# Reshaping a minibinder for a ribosomal subunit interface protein

A phenylalanine sits on a strand of the ribosomal subunit interface protein from Bacteroidota, an aromatic ring in a largely polar site. That protein is our target, and its partner is a helical minibinder of 92 residues.

Target: MEIRLNTDNNFTASAAFLEKVSEELKKKLHRFSEYITAAEVFFGDENSNKTGVNDKRCTIEVRPRHLHPEAVTHYADTVDHAFNGAVDKIRNLLDNRIGKLQSR

Starting binder: GESKIEKLAREVKDYDPKVSDEDLEIAKKYLEAFGENEESDEKRLAVLREIRKKFPEMAVFQILASYLRNSIRAKMTQDEALSYAIRILRGQ

The two are predicted to dock like this:
């Protein structure tokens, strides 16, 4: 499964954080690896010019082998929380599509 | 459809069938504004921020805004940007 990362210009992330994201996503989506060929993670800051709550965004797109791409988005107060919430959402989406019939 | 904006709207609907026809009409107006500002990267980026604000929970619009931003970096015309977004939403 190929993992791609995409960040907005107003969003800064360390190489260590991006490596952690890639490894965690591979781990969390491992049981869907026969179904998904690629995933892409998009990070952004929705309110970079304003004070706001939950201004970190994470969007995750997955590309199943035989279906249209699927995507979720999640906002949180930190980048880590935005990522973890998006991971939970994409896992739930995939479970609803295939996971309940293909449990391991 | 006839225009690339209409074709892109159909691709958005195919990507996420839960997107309402009302939301698609609003999105088409933003895509028109994006093209009307083709000579100004700053104004085009502002349109994309408005798309993100209007549809904060709809991942397809977050992805669309990200790819149209890439089209600005690549110095694409409006026609090229729409063709690019269509290919991306199809998974190509």
């Amino acid at each position: 499964m190929e993992i791609r990362l995409n960040t907005d210009n107003n969003f800064t992330a360390s190489a260590a954080f991006l490596e952690k994201v890639s490894e965690e996503l591979k781990k969390k989506l491992h049981r869907f690896s026969e179904y998904i060929t690629a995933a892409e993670v998009f990070f952004g800051d929705e309110n970079s010019n304003k004070t706001g709550v939950n201004d970190k965004r994470c969007t995750i797109e997955v590309r199943p082998r035989h279906l249209h791409p699927e995507a979720v988005t999640h906002y949180a107060d930190t980048v880590d929380h935005a990522f973890n919430g998006a991971v939970d959402k994409i896992r739930n989406l995939l479970d609803n599509r295939i996971g309940k019939l293909q449990s391991r | 459809g006839e225009s690339k904006i209409e074709k892109l709207a159909r691709e958005v609907k195919d990507y996420d069938p839960k997107v309402s026809d009302e939301d698609l009409e609003i999105a088409k107006k933003y895509l028109e504004a994006f093209g009307e500002n083709e000579e100004s990267d700053e104004k085009r980026l502002a349109v994309l921020r408005e798309i993100r604000k209007k549809f904060p929970e709809m991942a397809v619009f977050q992805i669309l805004a990200s790819y149209l931003r890439n089209s600005i970096r690549a110095k694409m015309t409006q026609d090229e940007a729409l063709s690019y977004a269509i290919r991306i939403l199809r998974g190509q």

Every structure here is modeled, and every verdict on binding is computed from those models rather than measured. Each step changes binder residues in the current lead, the best design so far, and only changes that improve on it carry forward.

## Step 1: Glu57 to His, Arg69 to Asn, Asn70 to Leu

Arg69 forms a salt bridge with target Asp8 and rests against Asn9, while binder Glu57 and Asn70 only graze the target. What does replacing all three do?

Prediction: Computed affinity falls sharply, and the model finds no reliable binding pose. Losing the charge pair may contribute, though the changes cannot be separated.

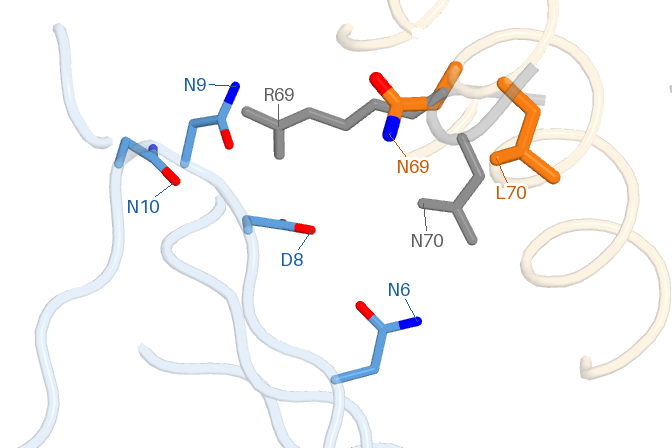
Arg69 to Asn and Asn70 to Leu, overlaid on the lead's pose near target Asn6, Asp8 and Asn9, with old side chains gray, new ones orange and target residues blue. These views use one predicted model apiece and draw its polar contacts as dashes; the description keeps to bonds found in a majority of the models.

## Step 2: Asp14 to Pro, Glu57 to Phe, Tyr67 to Phe

Asp14 and Glu57 are peripheral, while Tyr67 hydrogen-bonds to target Glu40 and touches Phe42. Do less polar residues suit these positions?

Prediction: The trio is expected to hurt badly, leaving the pose uncertain. Possible causes include the missing hydroxyl and a proline straining helix 1.

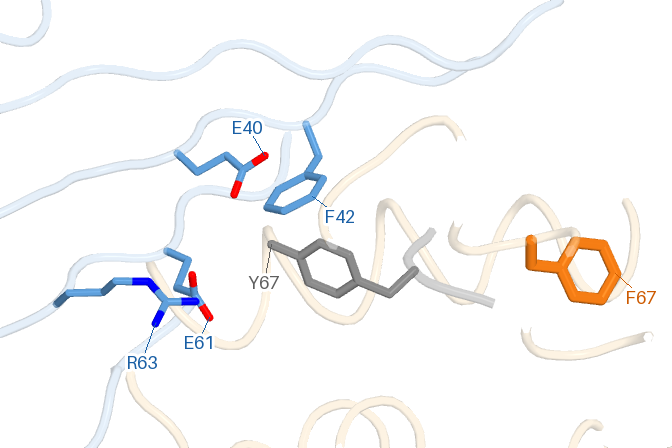
Tyr67 to Phe, overlaid near target Glu40 and Phe42.

## Step 3: Glu57 to Trp, Ala59 to Glu, Arg73 to His

Glu57 skims the target, Ala59 nestles against target Ala71 and Val72, and Arg73 hydrogen-bonds to target Asn9. How do their replacements fare?

Prediction: They are computed to be strongly unfavorable, with no dependable pose. Glutamate may fit poorly in alanine's nonpolar niche.

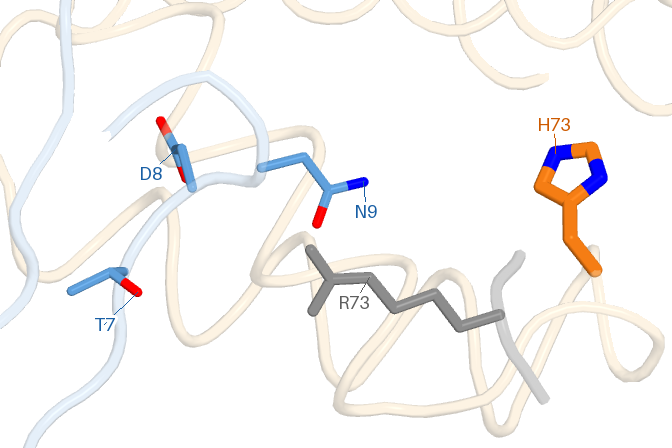
Arg73 to His, overlaid near target Thr7, Asp8 and Asn9.

## Step 4: Arg52 to Gln, Arg69 to Asn, Arg73 to Lys

Arg52 and Arg69 pair with target Asp8, and Arg73 bonds to target Asn9. Can other polar residues serve this loop?

Prediction: Modeled affinity falls steeply, and the binder's placement becomes unclear. Removing both salt bridges to Asp8 is a plausible cause.

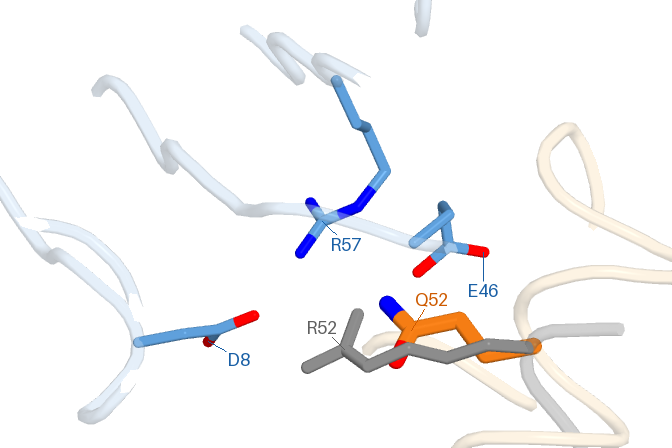
Arg52 to Gln, overlaid near target Asp8, Glu46 and Arg57.

## Step 5: Glu57 to Ile, Ala59 to Leu, Gln62 to Val

Beside the peripheral Glu57, Ala59 meets target Ala71 and Val72, and Gln62 hydrogen-bonds to target Arg57. What if this stretch becomes more hydrophobic?

Prediction: That is expected to hurt greatly, and no convincing complex emerges. Valine cannot supply glutamine's hydrogen bond, and leucine may crowd the strand.

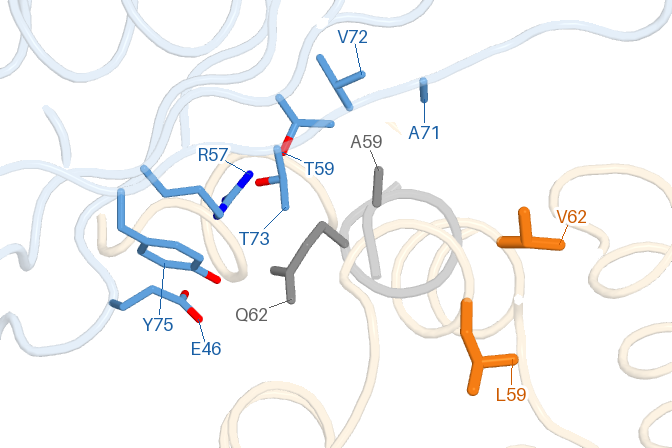
Gln62 to Val and Ala59 to Leu, overlaid near target Arg57, Ala71 and Val72.

## Step 6: Arg52 to Leu

On helix 3, Arg52 pairs with target Asp8 and touches Glu46, but lies near the target's positive Arg57. Is a neutral residue preferable?

Prediction: Leucine is computed to be highly unfavorable, leaving the pose unresolved. The salt bridge probably outweighs any repulsion.

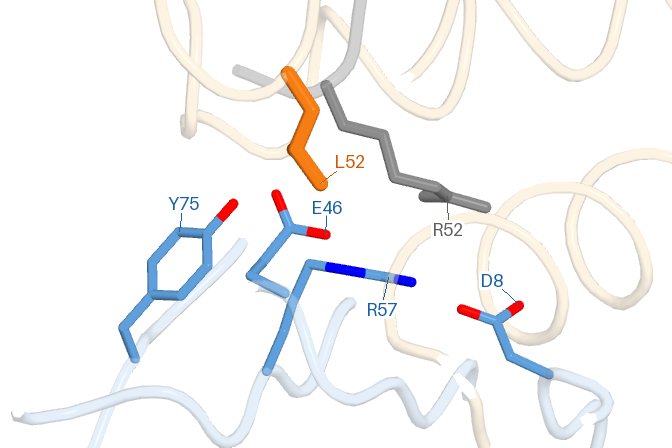
Arg52 to Leu, overlaid near target Asp8, Glu46, Arg57 and Tyr75.

## Step 7: Arg52 to Leu, Arg69 to Asp, Arg73 to Met

These arginines all engage the target's Asp8 and Asn9 loop. What happens with two hydrophobic residues and an acid?

Prediction: Expected affinity falls far, with no settled pose. Leu52 alone is already costly, and Asp69 may also repel target Asp8.

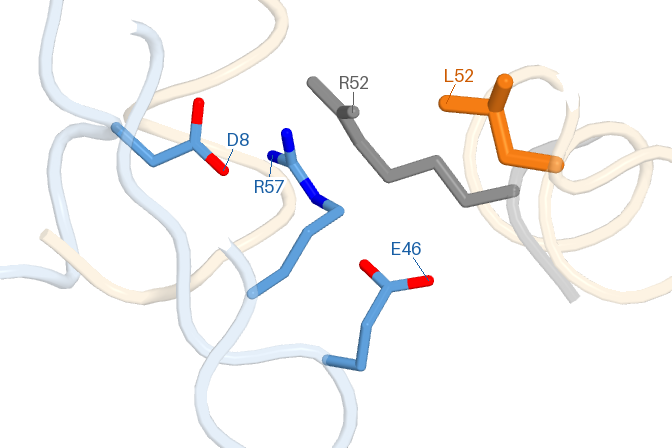
Arg52 to Leu, overlaid near target Asp8, Glu46 and Arg57.

## Step 8: Lys53 to Ala, Ala59 to Ile, Tyr67 to Asn

Lys53 has no lasting partner, Ala59 meets target Ala71 and Val72, and Tyr67 meets target Glu40 and Phe42. How does redistributing their bulk play out?

Prediction: The combination is expected to hurt severely, and the model cannot place it reliably. Isoleucine may be too bulky and asparagine too short.

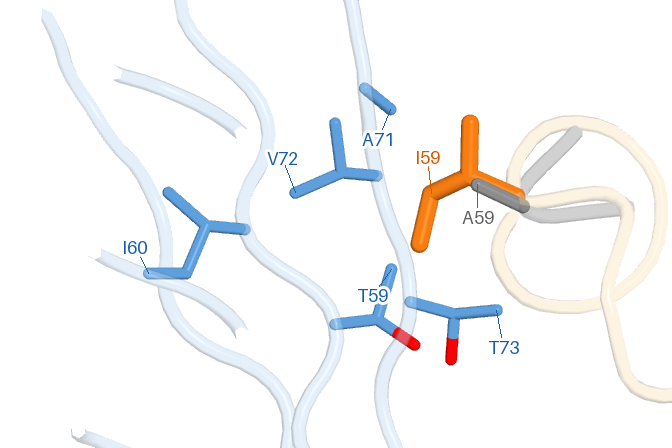
Ala59 to Ile, overlaid near target Ala71, Val72 and Thr73.

## Step 9: Ala59 to Met, Ile63 to Arg, Arg69 to Met

Along helix 4, Ala59 touches target Ala71, Ile63 lies against target Phe42, Thr59 and Glu61, and Arg69 pairs with target Asp8. Do long, flexible replacements fit?

Prediction: They are computed to be very unfavorable, and the pose is doubtful. Burying a charge in place of Ile63 could be one reason.

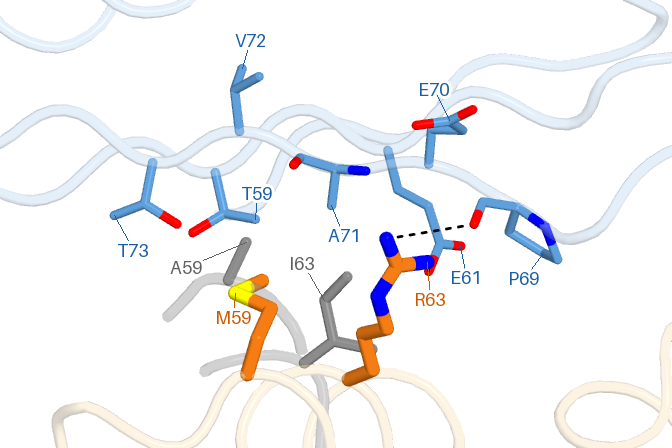
Ile63 to Arg and Ala59 to Met, with target Thr59, Glu61 and Ala71.

## Step 10: Arg73 to His

Arg73 hydrogen-bonds to target Asn9. What does histidine do here as a lone change?

Prediction: Computed affinity falls heavily, with no trustworthy pose. Shorter and mostly neutral, histidine may lack the reach or charge this loop favors.

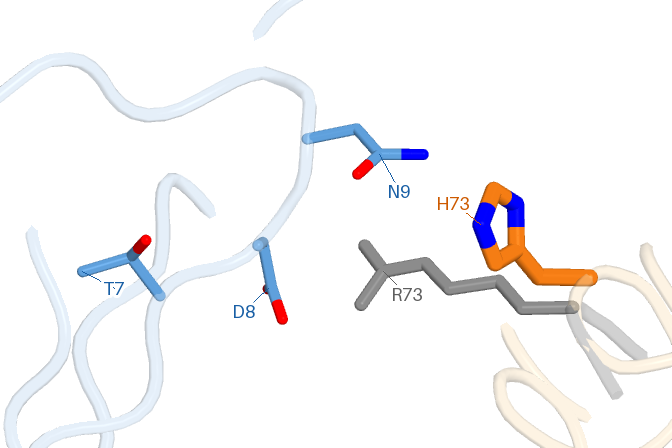
Arg73 to His, overlaid beside target Thr7, Asp8 and Asn9.

## Step 11: Tyr15 to Asn, Pro56 to Glu, Gln62 to Trp

Tyr15 hydrogen-bonds to target Glu61, Pro56's backbone to target Tyr75, and Gln62 to target Arg57. What follows from changing all three?

Prediction: The set is expected to hurt a great deal, leaving the arrangement uncertain. Losing tyrosine's reach or adding tryptophan's bulk could be responsible.

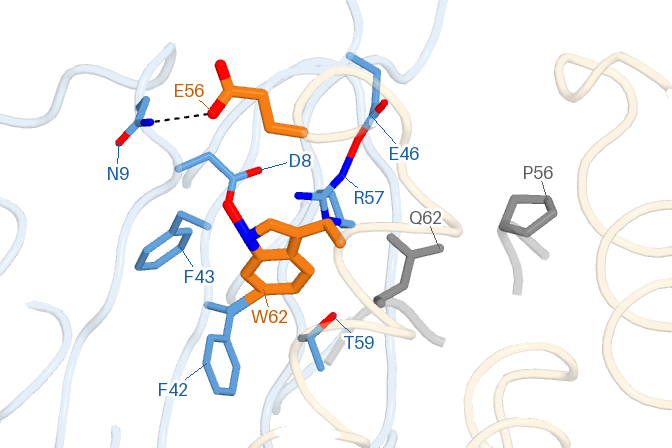
Gln62 to Trp and Pro56 to Glu, with target Phe42, Glu46 and Arg57.

## Step 12: Tyr15 to Val

Besides bonding to target Glu61, Tyr15 on helix 1 covers target Pro69 and Ala71. Can valine stand in?

Prediction: Modeled affinity falls sharply, and no firm pose remains. Valine has no hydroxyl and probably covers too little surface.

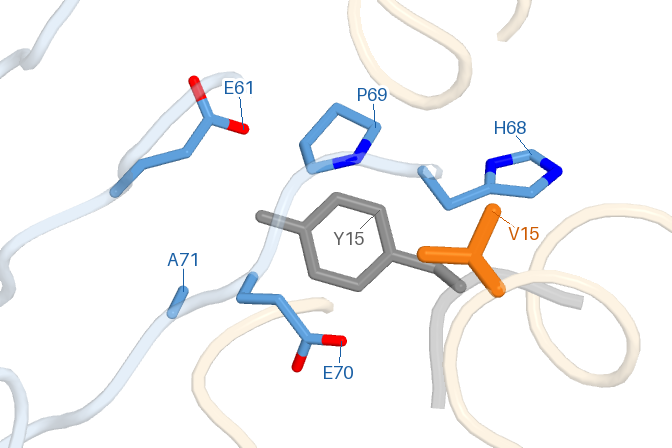
Tyr15 to Val, overlaid near target Glu61, Pro69 and Ala71.

## Step 13: Ile63 to Val

Ile63 sits among target Phe42, Thr59 and Glu61. What does trimming one carbon do?

Prediction: The trim is computed to be strongly unfavorable, with no reliable placement. This suggests a snug spot that needs filling.

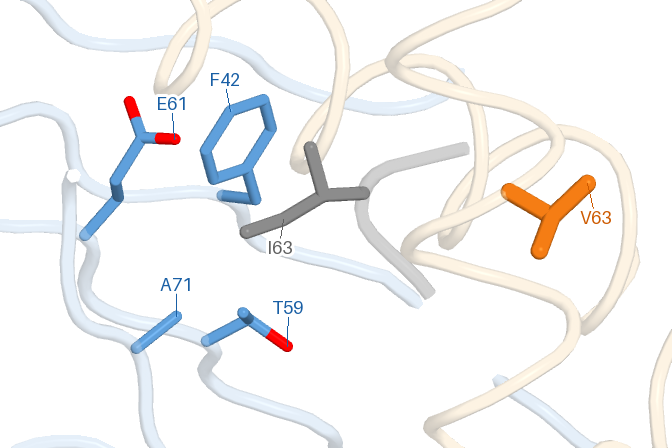
Ile63 to Val, overlaid near target Phe42, Thr59 and Glu61.

## Step 14: Pro56 to Arg

Pro56, in a loop, leans on target Tyr75 and bonds to it through the backbone. How does arginine compare?

Prediction: Computed affinity rises sharply, making this the current lead. Arg56 keeps both interactions, while Tyr15 gains contact with target His68 and Glu70, and Ile63 with target Ala71. A more flexible loop may let the binder seat better.

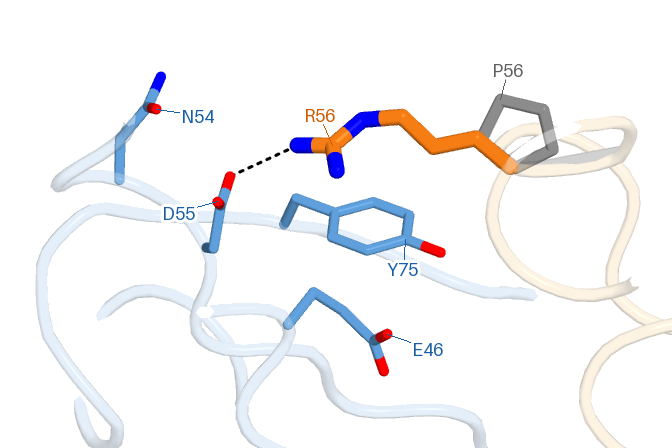
Pro56 to Arg, with target Glu46, Asn54, Asp55 and Tyr75.

## Step 15: Gln62 to Phe

In the current lead, Gln62 rests against target Arg57 and Thr73. Would an aromatic ring suit them?

Prediction: It is expected to hurt badly, and the pose becomes uncertain. A rigid ring may be too bulky for this polar spot.

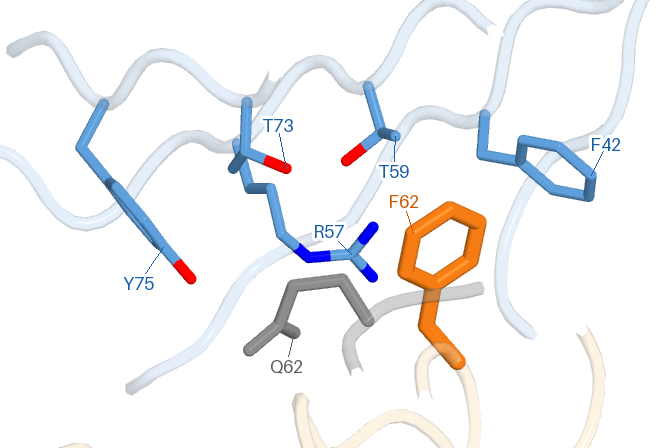
Gln62 to Phe, with target Arg57, Thr59 and Thr73.

## Step 16: Ile88 to Arg

Ile88 on helix 5 now only brushes target Arg63. What does a positive charge do here?

Prediction: Expected affinity rises, and Arg88 joins Arg56 in the current lead. It forms a salt bridge with target Glu40, which apparently outweighs Tyr67 losing its contacts with target Glu40 and Phe42.

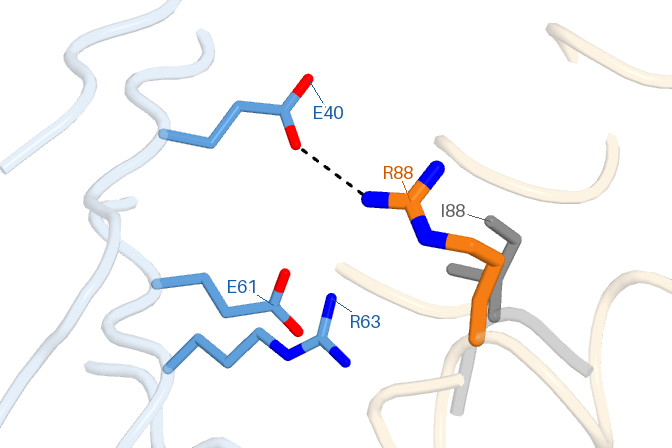
Ile88 to Arg, with target Glu40, Glu61 and Arg63.

## Step 17: Ser66 to Arg, Arg69 to Ile, Arg88 to Gln

Ser66 touches target Phe42, Arg69 now hydrogen-bonds to target Asn9, and Arg88 pairs with target Glu40. What comes of rearranging the charges?

Prediction: The result is computed to be highly unfavorable. Arg66 keeps the ring contact and bonds to target Asp8 and Thr7's backbone, and Tyr67 bonds to target Arg63. However, Ile69 disengages, Gln88 lacks the salt bridge, and Leu89 loses a backbone bond to target His68. The losses seem to dominate.

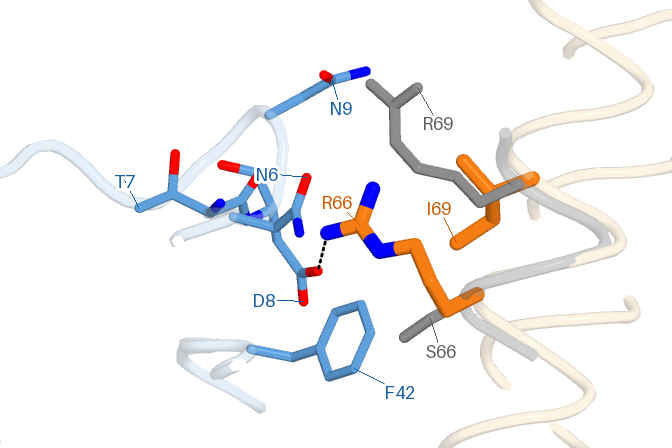
Ser66 to Arg and Arg69 to Ile, with target Thr7, Asp8, Asn9 and Phe42.

## Step 18: Ala59 to Leu, Arg69 to Leu, Arg88 to Ser

Ala59 meets target Ala71 through Thr73, while Arg69 and Arg88 hold target Asn9 and Glu40. Will two leucines and a serine serve?

Prediction: Modeled affinity falls steeply, without a credible pose. Crowding at the strand may compound the loss of polar contacts.

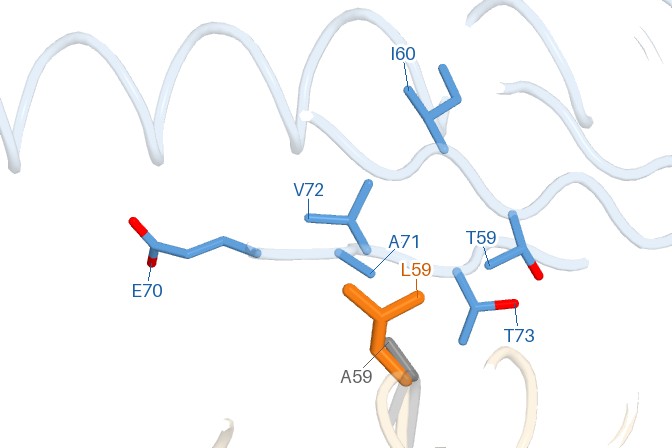
Ala59 to Leu, overlaid near target Ala71, Val72 and Thr73.

## Step 19: Glu39 to Asp, Arg69 to Asn, Gln78 to Pro

Glu39 and Gln78 make no sustained contact with the target, while Arg69 bonds to target Asn9. How does this mix fare?

Prediction: It is expected to help, and all three changes carry forward. Asn69 hydrogen-bonds to target Asn9's backbone, and Gln62 regains its bond to target Arg57. Asp39 and Pro78 gain no steady partners, so contacts cannot explain their role. The short amide may suit the target loop, but it also appears in step 1's unfavorable set, and no single change earns the credit.

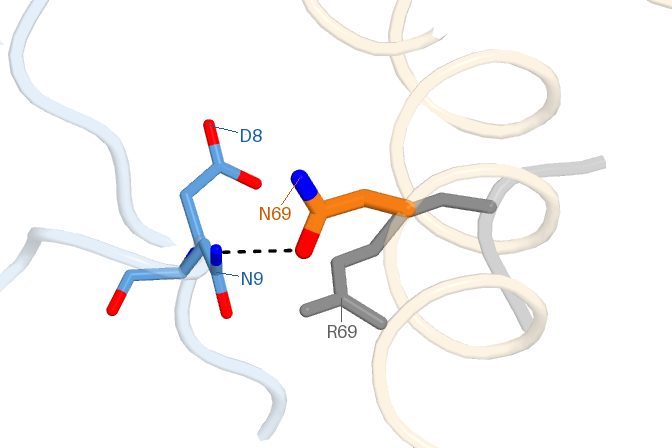
Arg69 to Asn, with target Asp8 and Asn9.

## What this target wants

The best design comes from step 19, with predicted affinity far above the start. It carries Glu39 to Asp, Pro56 to Arg, Arg69 to Asn, Gln78 to Pro and Ile88 to Arg.

Final binder: GESKIEKLAREVKDYDPKVSDEDLEIAKKYLEAFGENEDSDEKRLAVLREIRKKFREMAVFQILASYLNNSIRAKMTPDEALSYAIRRLRGQ

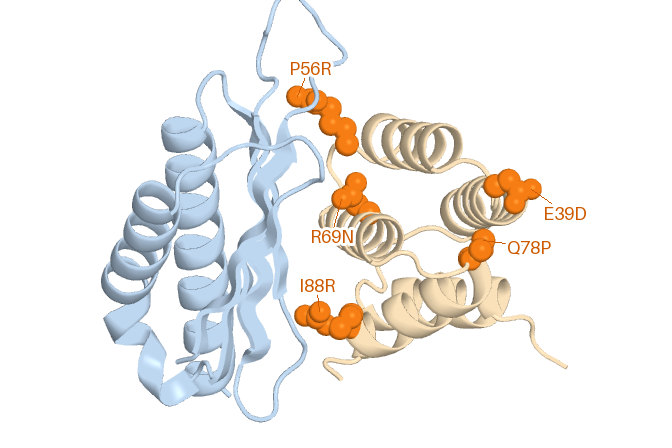
The final complex, with the target pale blue, the binder pale orange and side chains that differ from the start as orange spheres.

The predictions favor a close fit over the target's strands. Single changes support isoleucine at binder position 63, against target Phe42, and tyrosine at 15, reaching target Glu61. A small Ala59 and an aromatic, hydrogen-bonding Tyr67, again touching target Glu40 and Phe42 in the final model, also look useful, though they are only varied in combination.

Around that center, the predictions favor polar partners: Arg52 for target Asp8, Arg73 for the same stretch of chain, Gln62 for target Arg57, Arg56 against target Tyr75, and Arg88 for target Glu40. Binder position 69 appears to suit a side chain that can hydrogen-bond to target Asn9.

They argue against shrinking binder positions 15 or 63, putting an aromatic ring at 62, or giving up the arginines at 52 and 73. Extra bulk at 59 is probably best avoided too.